Designing a Minibinder Against a Ruminiclostridium Phage Protein

The starting design is a minibinder of 68 residues, and its target is a phage protein from Ruminiclostridium. Every structure and every effect on binding described here is a computed estimate; none has been tested in the laboratory.

Target sequence: MVNSIIDAIASKLGEELGEGFTIYKEVQEQGLDIPCFFIFLRTSNQKKMIGRRYFREQQFTVEYHPGTDSRKAEINDMIDRLNEILEYVTADGDLYRGTKMNCEAADGILRFYVNYNYYVYRQDEAADTMGSAEISSGIKND
Starting design: NNIEYKPVNRQEFLEHATPEEFTAAQMQRMRQLLERIKAAKDPAEKERLKKEFVRLVDRYNEALRAQQ

Backbone model:
Amino acid sequence: MVNSIIDAIASKLGEELGEGFTIYKEVQEQGLDIPCFFIFLRTSNQKKMIGRRYFREQQFTVEYHPGTDSRKAEINDMIDRLNEILEYVTADGDLYRGTKMNCEAADGILRFYVNYNYYVYRQDEAADTMGSAEISSGIKND
Amino acid sequence: NNIEYKPVNRQEFLEHATPEEFTAAQMQRMRQLLERIKAAKDPAEKERLKKEFVRLVDRYNEALRAQQ
């Protein structure tokens, strides 16, 4: 699910911002094509709920490297855009709501943080055929 | 012998929700909203209803977590 959400974030950025940004999902050892984004999972937690239901809290980083001309202005504009763009993403046909949005800008780089939380249902072999529990793909606040 | 953790879609979530998790009124509201999503023909209205459903489920689950 984590990788599907990373792909959903990348897709949403492409849809809303167009083709002018390179999107990386892995560390780059050579020079970056700027402007660009890195998308990765920052923290992950799982909490047991009632029965076989578990709550997964997933915090993602969208790291923005601006272009060369007006870096601070580009970062400020991108903060506004990301707060709007990442409010909802679609992963595997399900809508996920972004929560706990916050960011920091340092050294000419924006690090934007957003949670896309979800529920999972533990399935034992016997339970798979008897009406497996299903968890909405909806995103939960902390 | 394998234990799997499966994310579930909106319909399957409601099929496995229990009275311990949600009241009858909460369940009815979630079901009614799902039916409105299925019936909606305008893509913009359908998307608006999906967002409404996600926010509703978030609110109910947040209340449930606060009890723990």

The binder sits mainly against strands of the target. Near its N-terminus, E4 and K6 form backbone hydrogen bonds with target Q123 and Y121, while Y5 packs on target Y54, V120 and R122. Helix 1 places F13 on target R53, and E21, in the loop that follows, forms a salt bridge with the same arginine. Helix 3 supplies the rest: K51, V54, R55 and D58 gather around target Y88, L95 and R97, while N61, L64 and R65 reach target M49, I50, F55 and Y119. This design is the first template, the design each mutant is compared with.

1. Problem: A mutant carries four replacements in the binder: F22Y in the loop after helix 1, and R55V, D58A and R65Q along helix 3. What happens to affinity?
Solution: The set is expected to reduce affinity greatly, so the template stays. In the template, R55 hydrogen-bonds to target Y88, D58 forms a salt bridge with target R97, and R65 packs on target M49 and F55 and hydrogen-bonds to Y119. F22 has only slight contact with R53. The mutant has no reliable modelled placement. A likely reason is the loss of charged groups from helix 3, though the four effects cannot be separated.

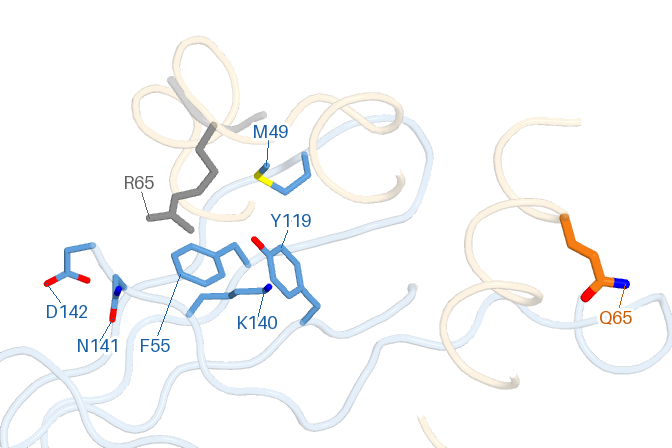
Close-up of R65Q laid onto the earlier design's pose, with the old side chain gray, the new one orange and target residues, including M49, F55 and Y119, blue. Only one of the repeated predictions is pictured each time, with dashes for its possible hydrogen bonds; the text follows the consensus of the predictions, so the two can differ.

2. Problem: Binder residue 7 lies in strand 1. What does the replacement P7F do?
Solution: It is expected to leave affinity about the same, and the template is kept. P7 packs on target M1; F7 keeps that contact and adds Y118, while the binder's pose shifts. The larger aromatic surface perhaps explains the added contact, but it brings no predicted gain.

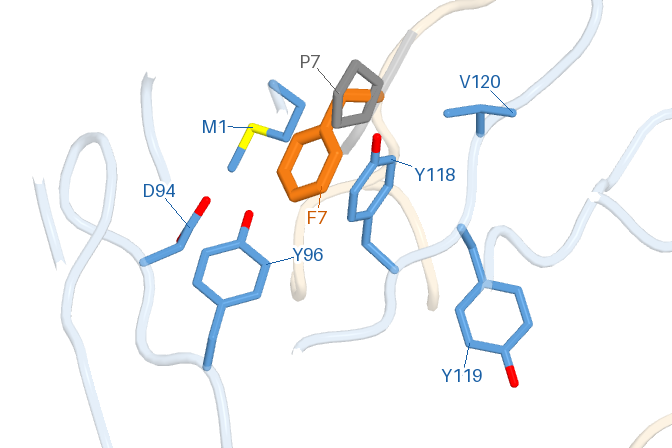
Close-up of P7F near target M1, Y118 and Y119.

3. Problem: The last residue of the binder is in a loop at the C-terminus. Does the replacement Q68E matter?
Solution: Little change in affinity is expected, and the template does not move on. Q68 only grazes target K47, K48, M49 and I50, and E68 grazes just the two lysines. The new negative charge might be expected to suit lysines, yet no salt bridge appears in the model. The pose shifts, and binder V8 now packs on target Y121.

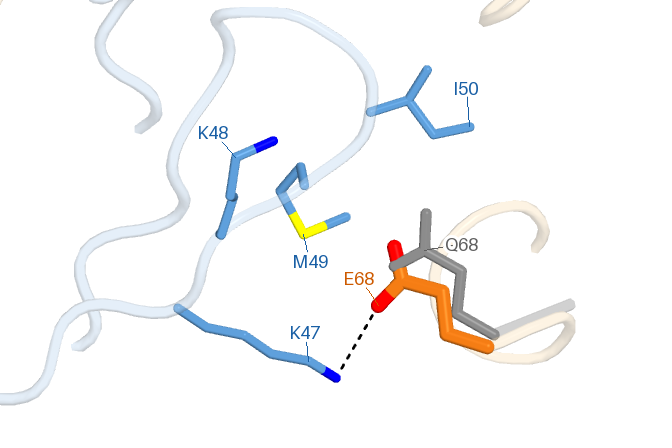
Close-up of Q68E near target K47, K48, M49 and I50.

4. Problem: Residue 64 is near the end of helix 3. How does the mutant L64I compare with the template?
Solution: The two are expected to bind about equally well, so L64 remains. The leucine packs on target I50; the isoleucine packs on neighboring M49 instead, in a shifted pose. The two side chains are alike in size and greasiness, which probably explains the even result.

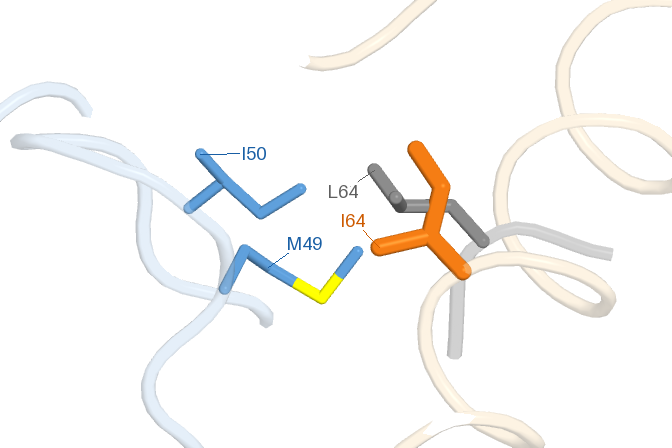
Close-up of L64I near target M49 and I50.

5. Problem: One turn earlier on helix 3, the replacement is N61Y. Does an aromatic side chain help here?
Solution: No real change in affinity is expected, and N61 stays in the template. N61 packs on target Y119. Y61 keeps that contact, adds packing on M49 and R53, and hydrogen-bonds to R53. The contacts do not explain why so much added touch earns nothing in the prediction.

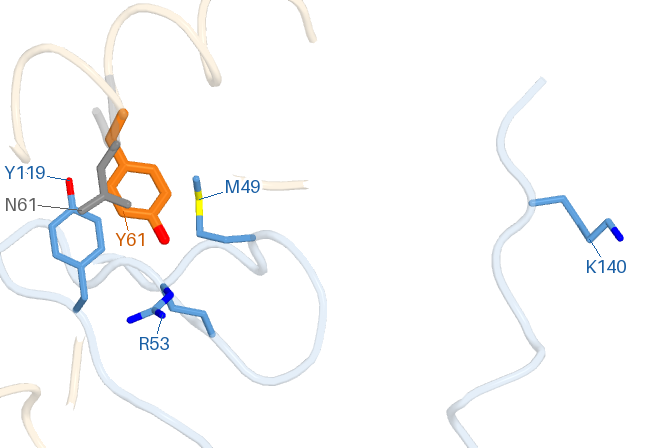
Close-up of N61Y near target M49, R53 and Y119.

6. Problem: A mutant combines V8S, in the loop after strand 1, with H16Q on helix 1. What is the effect?
Solution: The pair is expected to reduce affinity, so neither replacement is carried forward. V8 has only a light touch on target Y119, and H16 has no lasting contact with the target. The model finds no dependable placement for the mutant. These small contacts do not account for the loss, and the pair leaves open which replacement causes it.

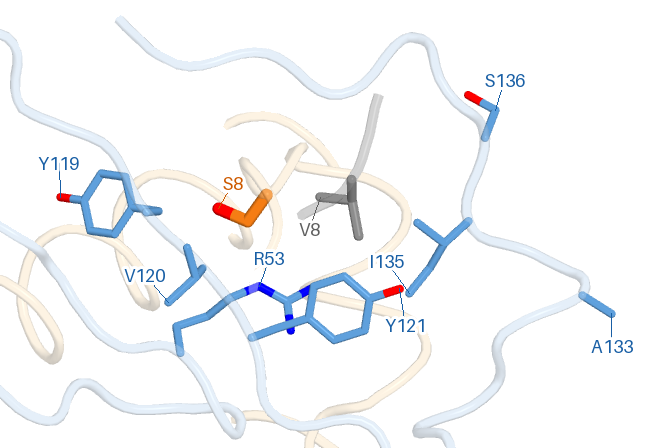
Close-up of V8S near target R53, Y119, V120 and Y121.

7. Problem: Two replacements, F13Y and H16Y, put tyrosines on helix 1. How does the mutant fare?
Solution: It is expected to reduce affinity greatly, and the template holds. F13 packs on target R53, while H16 makes no steady contact. Once again no trustworthy pose emerges. The contacts do not say why, and the two tyrosines cannot be judged separately.

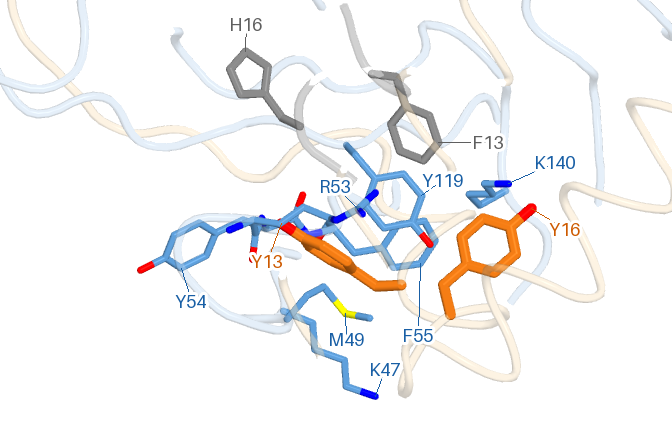
Close-up of F13Y and H16Y laid onto the earlier design's pose, near target M49, R53 and Y119.

8. Problem: Next come P7V, in strand 1, and V8I, in the adjoining loop. Do these two replacements change affinity together?
Solution: Together they are expected to enhance affinity, and the mutant becomes the new template. V7 packs on target M1 and Y118, where P7 reaches only M1. I8 packs on R53 and Y119 and forms a backbone hydrogen bond with Y119, where V8 has only light contact. Binder N9 also packs on target D94. The larger hydrophobic side chain at 8 may help, but credit belongs to the pair.

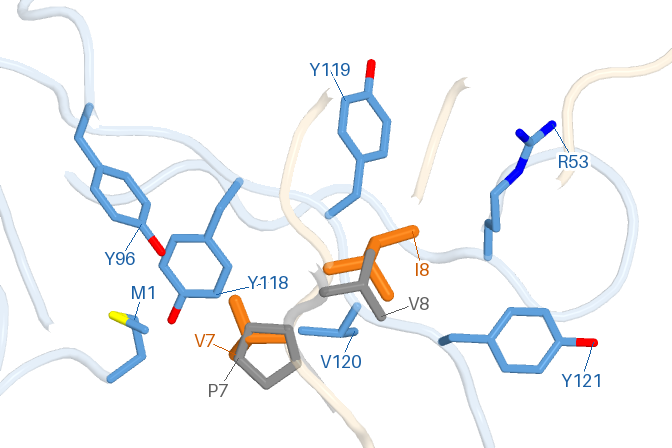
Close-up of P7V and V8I near target M1, R53, Y118 and Y119.

9. Problem: Residue 64 returns, now on the new template, with the replacement L64F. What does phenylalanine do?
Solution: It is expected to enhance affinity, and F64 enters the template. In this template L64 has no steady contact with the target, whereas F64 packs on both M49 and I50. The larger aromatic side chain probably covers more of this hydrophobic patch. Being a single replacement, it can take the credit.

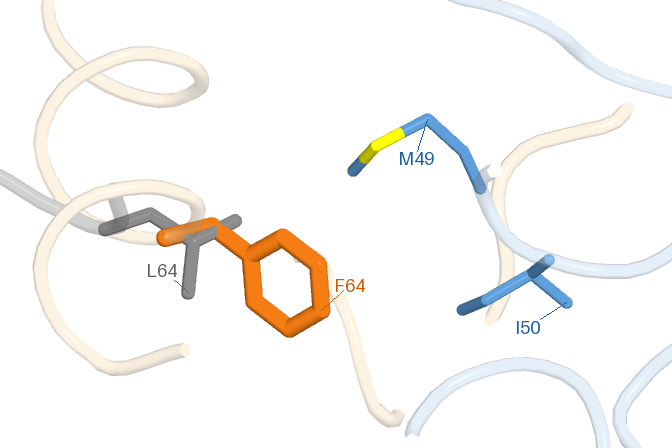
Close-up of L64F near target M49 and I50.

10. Problem: A mutant pairs I8V in the loop with D58E on helix 3. Both are conservative replacements; are they harmless?
Solution: A large reduction in affinity is expected, so I8 and D58 stay. I8 packs on target Y119 and shares a backbone hydrogen bond with it, and D58 forms a salt bridge with R97. The mutant has no confidently modelled position. Glutamate keeps the charge of aspartate but is longer, which may disturb the salt bridge; the pair does not show which replacement does the harm.

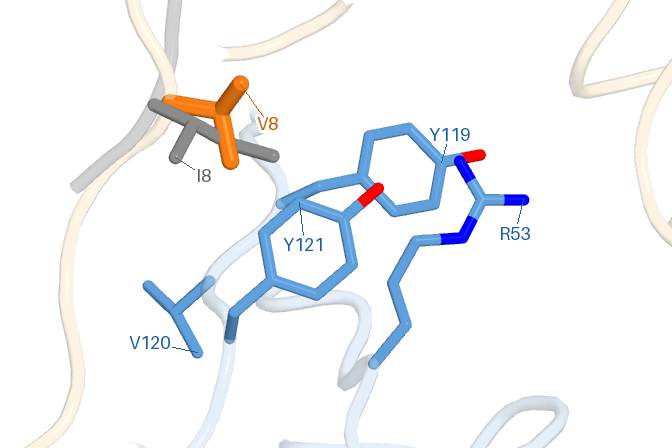
Close-up of I8V near target R53, Y119, V120 and Y121.

11. Problem: H16R on helix 1 is joined by N61G on helix 3. One side chain grows and the other vanishes; where does affinity go?
Solution: The mutant is expected to enhance affinity and becomes the template. R16 packs on target Y121, and its backbone hydrogen-bonds to R53; H16 only brushes R53. G61 gives up most of the contact N61 has with Y119. Elsewhere, binder I8 gains V120, F13 gains M49 and E20 gains I50. The longer side chain at 16 plausibly helps, but the two replacements are not separated.

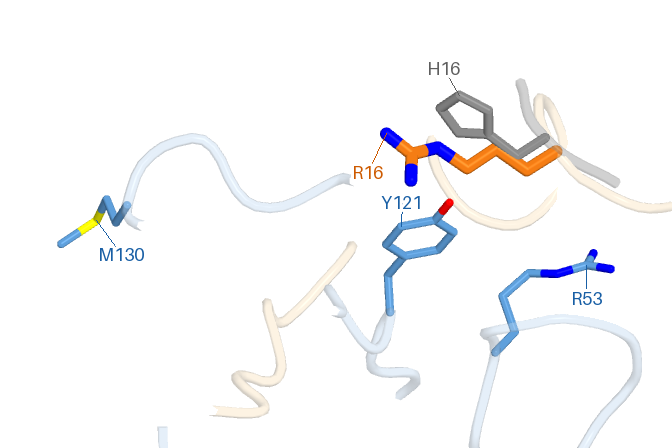
Close-up of H16R near target R53, Y121 and M130.

12. Problem: F13Y now appears alone, on a template that has R16. Does the added hydroxyl matter?
Solution: The replacement is expected to enhance affinity, and Y13 joins the template. F13 packs on target M49, R53 and Y119; Y13 keeps R53 and Y119 but loses M49. The contacts do not explain the gain. The result does show that tyrosine at 13 is not harmful in itself, whatever its part in the earlier double mutant.

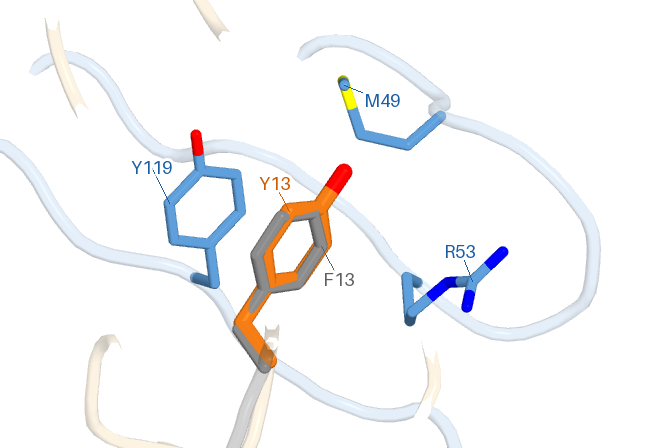
Close-up of F13Y near target M49, R53 and Y119.

13. Problem: K50S shortens a side chain on helix 3 and removes its charge. Does the target notice?
Solution: Affinity is expected to hold about level, and the template keeps K50. Lysine and serine alike make only passing contact with target L95, so little was probably at stake.

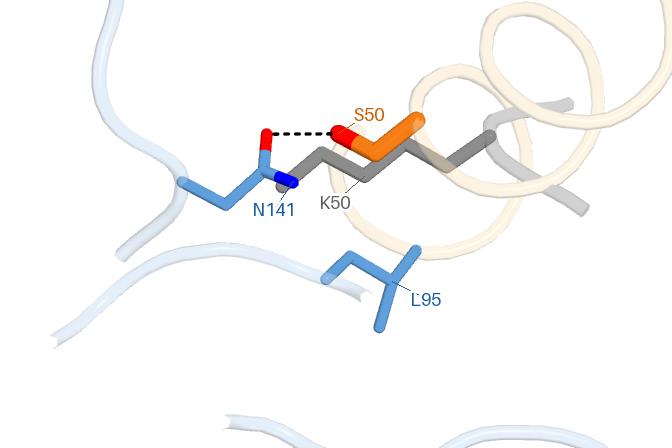
Close-up of K50S near target L95 and N141.

14. Problem: R65V, on helix 3, swaps a long charged side chain for a small hydrophobic one. What follows?
Solution: This replacement is expected to reduce affinity, so R65 remains. R65 packs on target M49 and F55 and hydrogen-bonds to Y119. V65 still packs on both and adds K47, but valine's side chain cannot hydrogen-bond, a likely reason for the loss. Binder D58 gains a hydrogen bond to Y119, which does not make up for it in the prediction, and I8 and V54 lose their packing on V120 and R97.

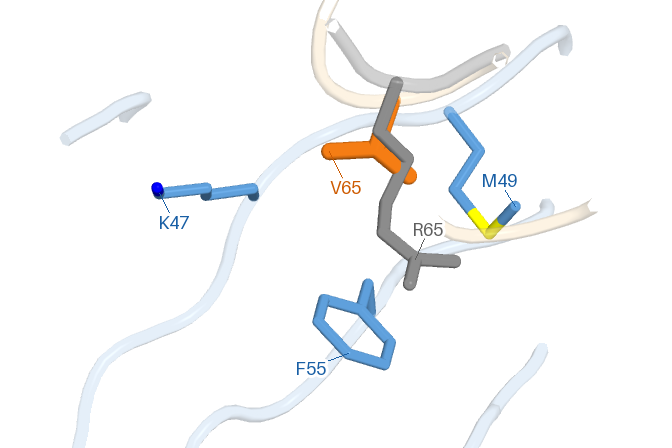
Close-up of R65V, with the old binder laid onto the new pose, near target K47, M49 and F55.

15. Problem: Four replacements arrive at once: I8E in the loop, Y13F on helix 1, and K50S and V54Q on helix 3. What is their joint effect?
Solution: They are expected to enhance affinity, and all four enter the template. E8 forms a salt bridge with target R53 and keeps the backbone hydrogen bond with Y119, while giving up I8's packing on Y119 and V120. F13 still packs on R53 and Y119, and its backbone now hydrogen-bonds to R53. S50 still has slight contact with L95, and Q54 keeps R97 but loses L95. As the pose shifts, E21 hydrogen-bonds to the backbone of I50 and V57 packs on Y119, while N9 and R10 lose contacts with D94 and N117. Opposite charges at E8 and R53 may contribute, but the credit is shared.

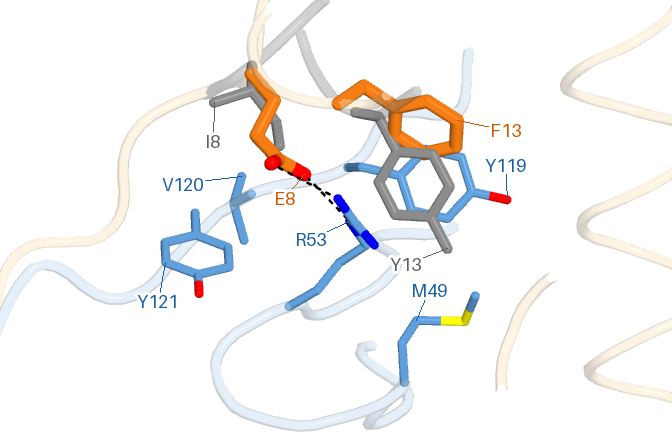
Close-up of I8E and Y13F near target R53, Y119 and Y121.

16. Problem: The replacement F64E puts a negative charge at the end of helix 3. Can the template absorb it?
Solution: No: it is expected to reduce affinity greatly, and F64 stays. F64 packs on target M49 and I50, which E64 only skims. A charged side chain is probably a poor match for these hydrophobic residues. The pose shifts too, and binder E20, E21 and V57 lose contacts with I50 and Y119.

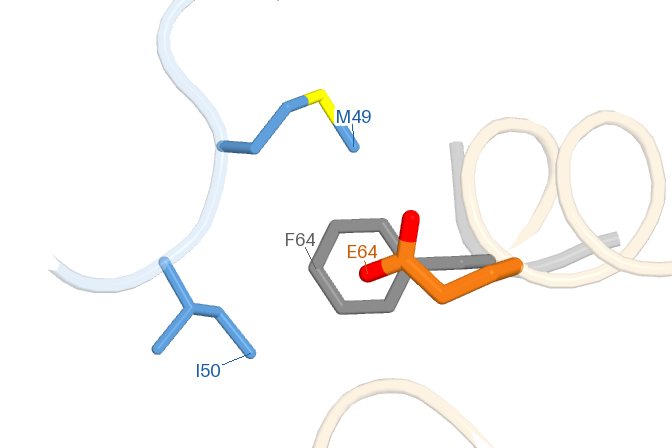
Close-up of F64E near target M49 and I50.

The best design overall is the mutant from paragraph 15, predicted to bind far better than the starting design. It differs by P7V, V8E, H16R, K50S, V54Q, N61G and L64F; position 13 is phenylalanine again.

Final design: NNIEYKVENRQEFLERATPEEFTAAQMQRMRQLLERIKAAKDPAEKERLSKEFQRLVDRYGEAFRAQQ

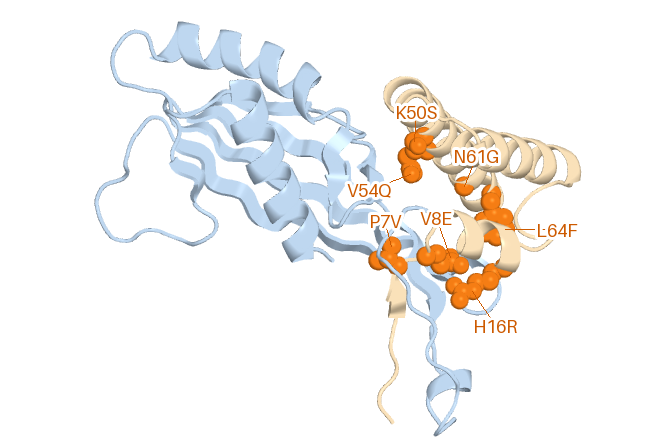
The whole final complex, with the target pale blue, the binder pale orange and the side chains that differ from the start shown as orange spheres.

What does this target want from a binder? The predictions speak most clearly at binder position 64, where each replacement was made alone. Target M49 and I50 favor a large aromatic side chain; leucine and isoleucine come out level with each other, and glutamate is strongly disfavored.

Position 65 favors arginine, which combines packing on M49 and F55 with a hydrogen bond to Y119. Valine alone is predicted to be worse, and glutamine appears only in a failed group. Keeping D58 opposite target R97 is prudent, since alanine and glutamate both occur in mutants predicted to be far worse, though never alone. R55 deserves similar care, on thinner evidence.

Position 13 wants an aromatic ring over R53 and Y119, with the choice between phenylalanine and tyrosine unsettled. Around R53 and Y121, glutamate at 8 and arginine at 16 belong to favored combinations, as does valine at 7, but none is proven alone. Positions 50 and 68 appear tolerant, and 61 accepts tyrosine without predicted benefit.

The predictions favor avoiding charge against M49 and I50, and loss of the polar groups on helix 3. They also warn that added contacts alone do not guarantee a gain.